Point mutations in a nanobody designed against CbiX

The target is the bacterial cobalamin biosynthesis protein CbiX.

Target sequence: MARALIIVDHGSRRPEAHAHLLWIAEQVRQRAPELGVYVAHMELAEPSIDTAIDSCVKDGASEIQVHPLFLVPGHHLTQDIPALIQRSSERHPGVRIRMTDAVGSVADLADLILRTL

Starting nanobody, numbered sequentially along the chain: DVQLVESGGGLVQPGGSLRLSCAYSGSNDYLYMFDWYRQAPGKERELVAGIFQFGSGYADSTNYADSVKGRFTISRDSAKNTVYLQMNSLKPEDTAVYYCNAPKVKPWKLRPYWGQGTQVTVSS

All structures and binding outcomes here are computational predictions, not measurements.

With Y32N applied to the starting design, predicted binding is greatly reduced. Tyr32 in the binder's CDR1 rests against target Ala19, and the mutant cannot be placed reliably on the target. Asparagine is probably too small and polar to cover this helical surface.

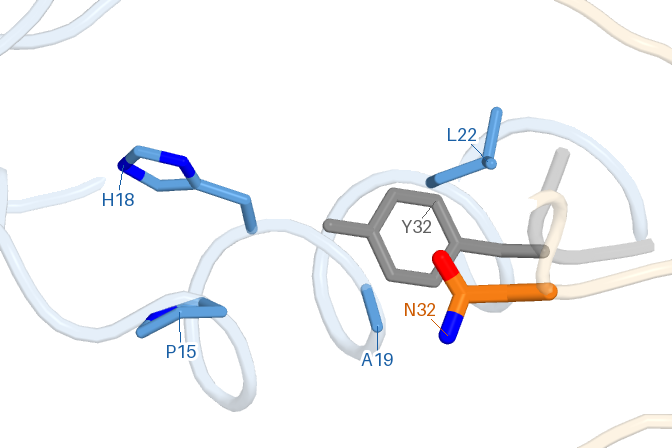
Y32N near target Pro15, His18, Ala19 and Leu22, with the old side chain gray, the new one orange and target residues blue. Each close-up shows one of several predicted models, with close polar atoms joined by dashes; the description keeps to bonds found in a majority of the models.

R111N in the binder is expected to lower affinity sharply. Arg111 in CDR3 forms a salt bridge with target Asp59. A short, neutral asparagine cannot supply that charge pair, which may be why no dependable binding mode emerges.

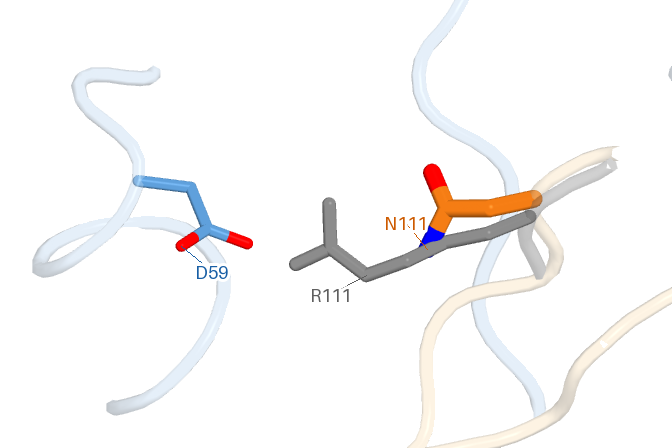
R111N beside target Asp59.

In the F52L mutant, modelled recognition of the target is far poorer than in the running best. Phe52 in CDR2 lies against target Ala19 and Trp23, whereas the mutant's placement is uncertain. Leucine is also hydrophobic, so the ring's size and flat shape seem to matter.

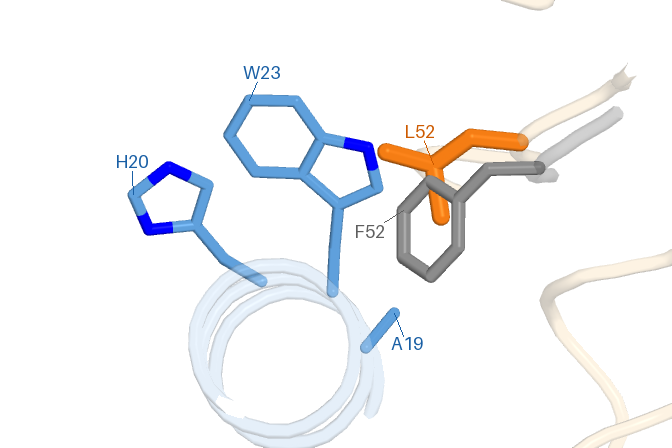
F52L with target Ala19, His20 and Trp23.

If P103L is made, the nanobody is predicted to bind much worse. Pro103 in CDR3 contacts target Glu26, and with leucine there is no well-defined complex. The larger side chain may crowd the helix, or the loop may need proline's rigidity.

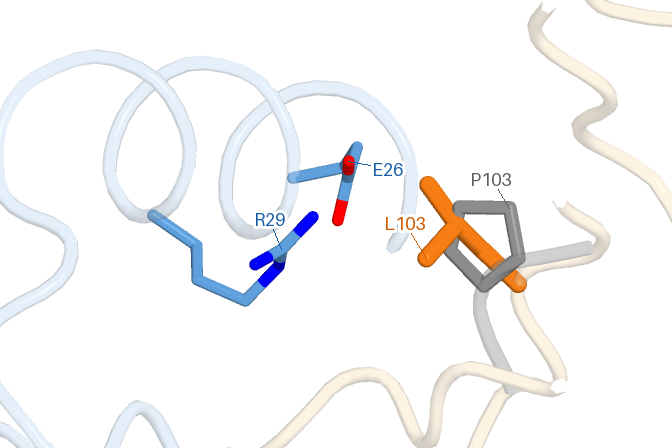
P103L laid onto the earlier design's pose, with target Glu26 and Arg29.

With M33Q applied, computed binding falls steeply. Met33 in CDR1 spans target Leu22, Trp23 and Glu26, while the mutant has no trustworthy fit. Glutamine is similar in length, but its amide is probably costly to bury against leucine and tryptophan.

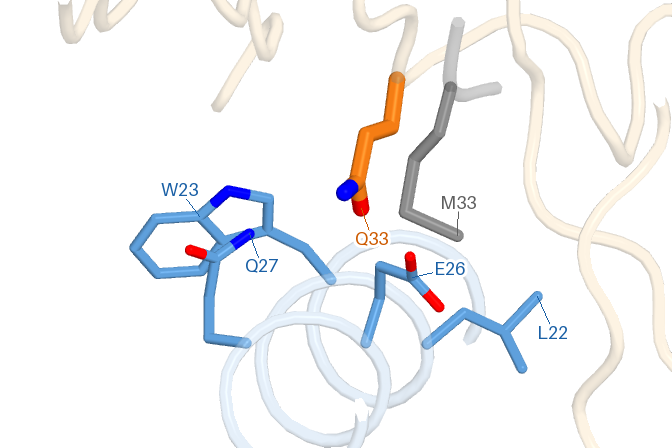
M33Q among target Leu22, Trp23, Glu26 and Gln27.

K109E is expected to weaken affinity considerably. Lys109 in CDR3 lies against target Tyr38, and the mutant's contacts cannot be assigned with confidence. Glutamate shortens the side chain and reverses its charge, which may be unfavorable near target Asp59.

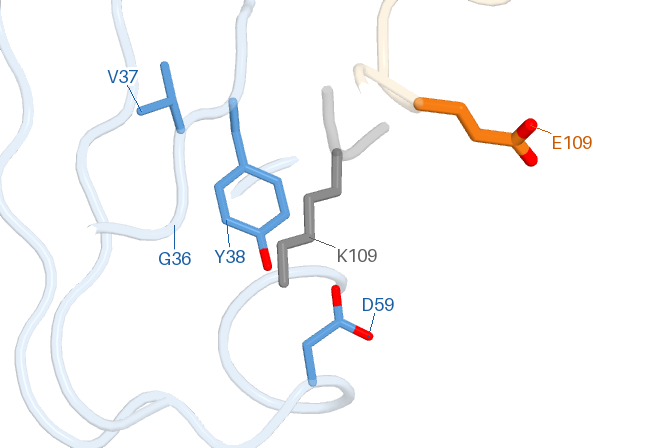
K109E with target Gly36, Val37, Tyr38 and Asp59.

In the N101D mutant, predicted recognition is far below that of the running best. Asn101 in CDR3 only grazes target Glu26 and Arg29, yet aspartate leaves the binder without a clear orientation. Since the two side chains are close in shape, repulsion from Glu26, which already has binder Asp35 nearby, is a plausible cause.

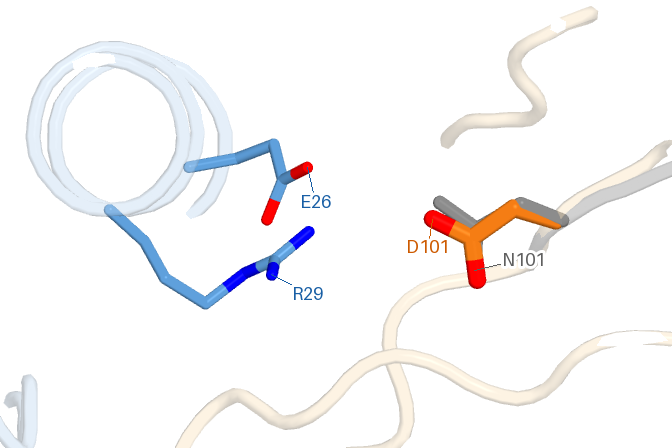
N101D near target Glu26 and Arg29.

If P112T is made, the binder is expected to bind far less well. Pro112 in CDR3 sits against target Arg29, and the threonine mutant yields no convincing complex. The proline may both provide a contact surface and hold neighboring binder Arg111 in position.

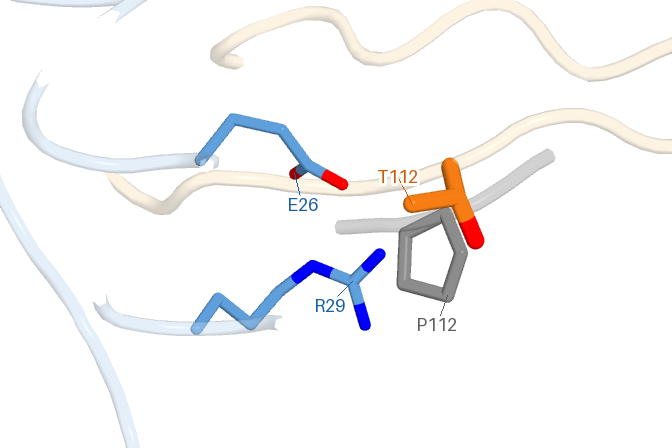
P112T with target Glu26 and Arg29.

With K109V applied, modelled binding is much reduced. Binder Lys109 contacts target Tyr38, but where valine would sit is unresolved. Valine adds no negative charge, which suggests that losing lysine's reach or positive charge is damaging in itself.

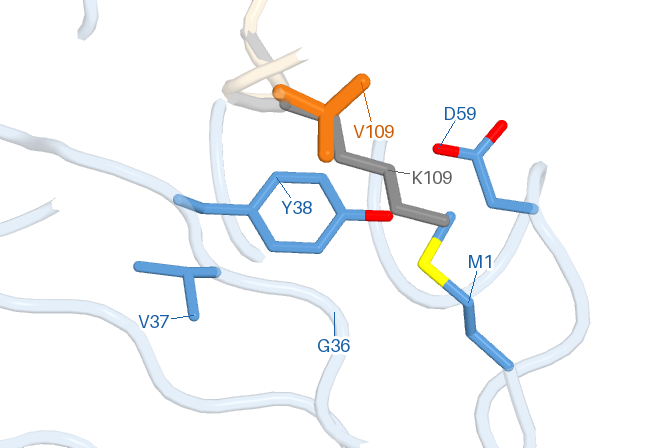
K109V with target Met1, Gly36, Val37, Tyr38 and Asp59.

P107N in the binder is expected to raise affinity for the target. Proline and asparagine at this CDR3 position both only brush target Ser55, so the local contact does not explain the gain. Elsewhere, binder Trp108 gains a backbone-to-backbone hydrogen bond with target Val39, and binder Phe54 gains contact with target Glu16 and Ala19. Releasing the proline's constraint may let the loop settle against the target strand. This mutant replaces the starting design as the running best.

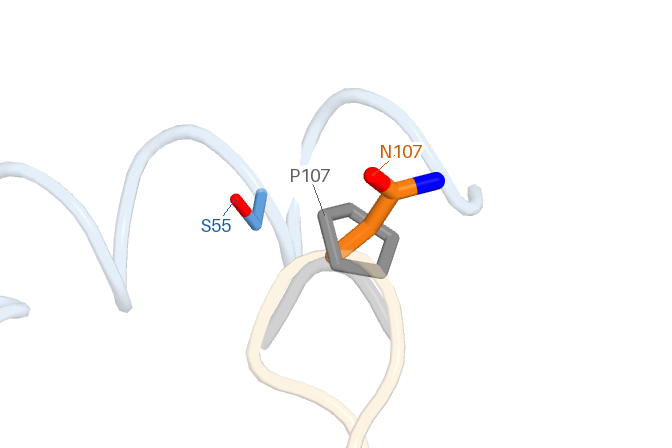
P107N beside target Ser55.

In the P103H mutant, computed recognition is far poorer than in the new running best. Binder Pro103 rests on target Glu26, whereas histidine gives no reliable arrangement of the two proteins. A polar replacement thus fares like the nonpolar leucine, pointing to a need for proline's compactness or backbone geometry.

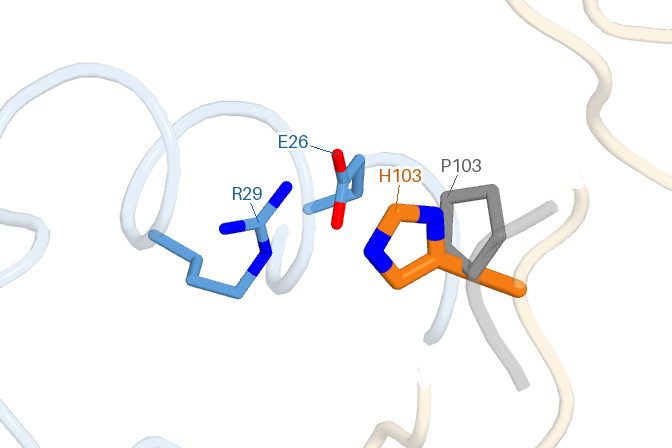
P103H near target Glu26 and Arg29.

If Y32V is made, the nanobody is predicted to bind worse. In the running best, Tyr32 covers target His18, Ala19 and Leu22. Valine reaches only Ala19, and binder Phe54 loses its own contact with that residue. A small hydrophobic side chain appears to do only part of the ring's work.

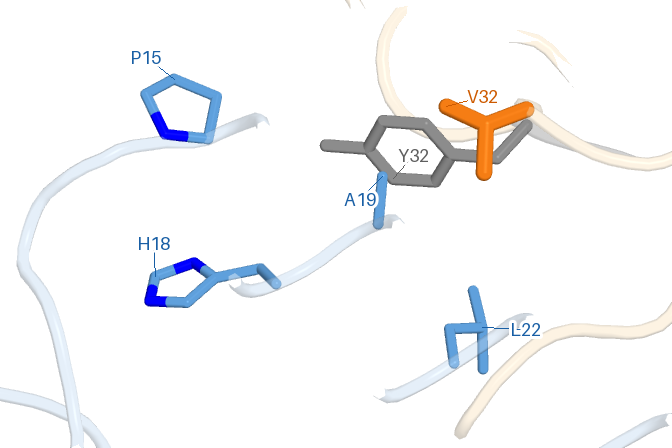
Y32V with target Pro15, His18, Ala19 and Leu22.

With K109A applied, predicted binding drops sharply. Alanine still touches target Tyr38, as lysine does, but binder Phe54 loses contact with target Glu16 and Ala19. Touching Tyr38 is apparently not enough, and all three replacements are consistent with a role for lysine's length or charge.

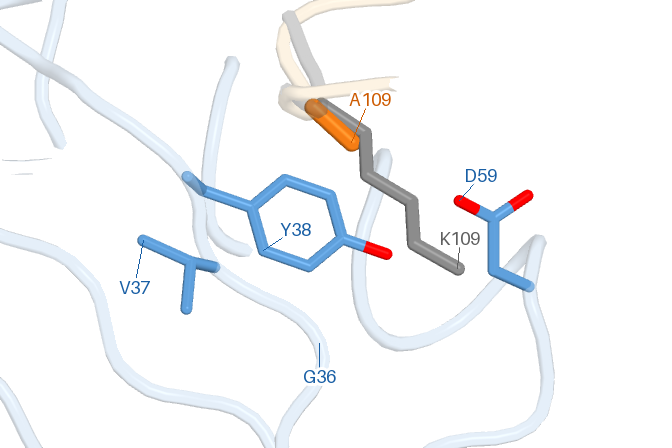
K109A with target Gly36, Val37, Tyr38 and Asp59.

V105L is expected to raise affinity greatly. In the running best, Val105 in CDR3 scarcely reaches target Leu22 and Val39, while leucine packs against both. Binder Asn107 also gains a backbone hydrogen bond to target Ser55. The extra carbon probably fills a hydrophobic gap between the target's helix and strand. V105L is carried forward with P107N as the running best.

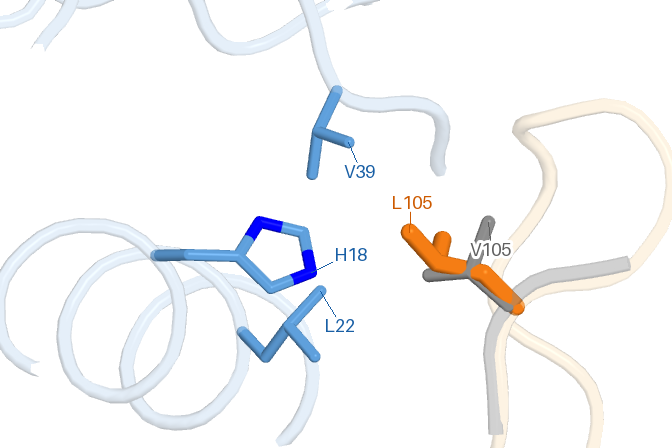
V105L among target His18, Leu22 and Val39.

In the F52P mutant, modelled recognition is much poorer than in the running best. Binder Phe52 covers target Ala19 and Trp23, but proline keeps no stable contact with the target. The hydrogen bond from binder Asp35 to target Gln30 is also lost, as is the packing of binder Tyr58 against target Glu16. As with leucine, the missing aromatic ring is a likely cause, and proline may additionally distort CDR2.

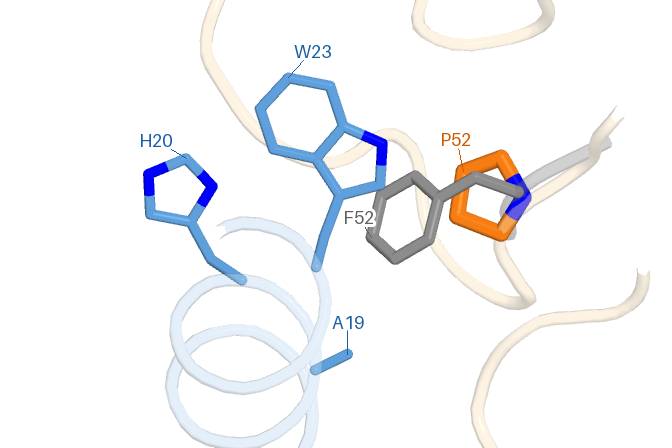
F52P with target Ala19, His20 and Trp23.

If L105W is made, the binder is predicted to bind far worse. Its Leu105 fits against target Leu22 and Val39, while the tryptophan mutant cannot be positioned with any certainty. The site seems to have room for more than valine but not for a bulky indole.

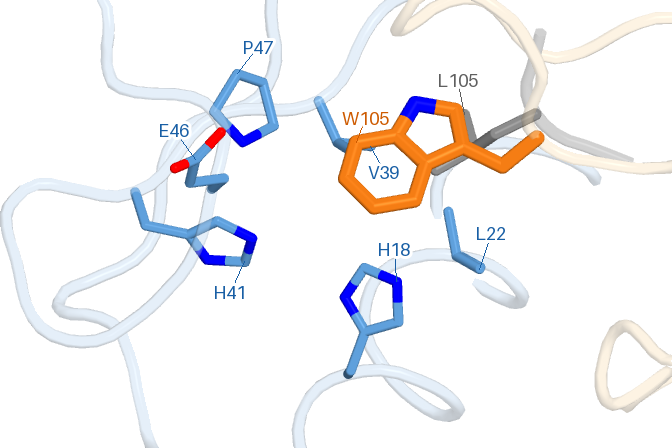
L105W with target His18, Leu22, Val39, His41, Glu46 and Pro47.

The best design overall is P107N/V105L, which has a confidently modelled interface and far better predicted binding than the starting nanobody.

Final sequence: DVQLVESGGGLVQPGGSLRLSCAYSGSNDYLYMFDWYRQAPGKERELVAGIFQFGSGYADSTNYADSVKGRFTISRDSAKNTVYLQMNSLKPEDTAVYYCNAPKLKNWKLRPYWGQGTQVTVSS

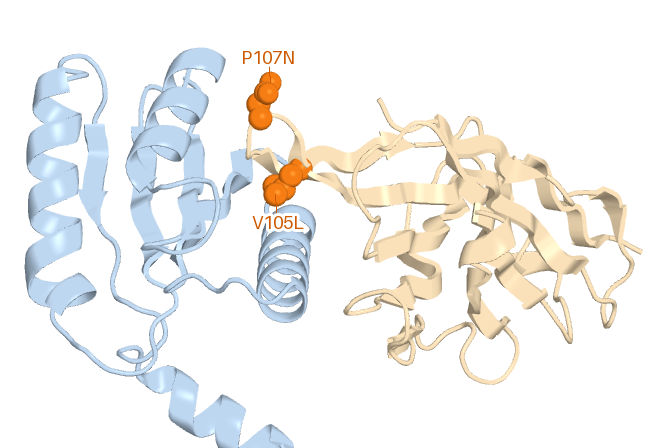
The whole final complex, with the target pale blue, the binder pale orange and the P107N/V105L side chains as orange spheres.

The predictions favor a binder that covers the target helix around Ala19, Leu22 and Trp23 with aromatic and hydrophobic side chains: tyrosine at binder position 32, methionine at 33 and phenylalanine at 52. A medium-sized aliphatic residue, leucine, suits position 105, where it bridges target Leu22 and Val39. Binder Phe54 and Tyr58 meet the same helix near Glu16, and binder Asp35 and Tyr37 hydrogen-bond to target Gln30, although no mutant tests these positions.

In CDR3, the favored design pairs the backbones of Trp108 and Leu110 with the target strand at Val39 and Val37, and asparagine is preferred to proline at binder position 107. Long, positively charged side chains suit positions 109 and 111, facing target Tyr38 and Asp59, and prolines suit 103 and 112, against target Glu26 and Arg29. The predictions argue against removing the binder's aromatic rings at 32 and 52, placing a polar amide at 33, adding negative charge at 101 or 109, substituting short neutral residues at 109 or 111, replacing the prolines at 103 and 112, and overfilling position 105.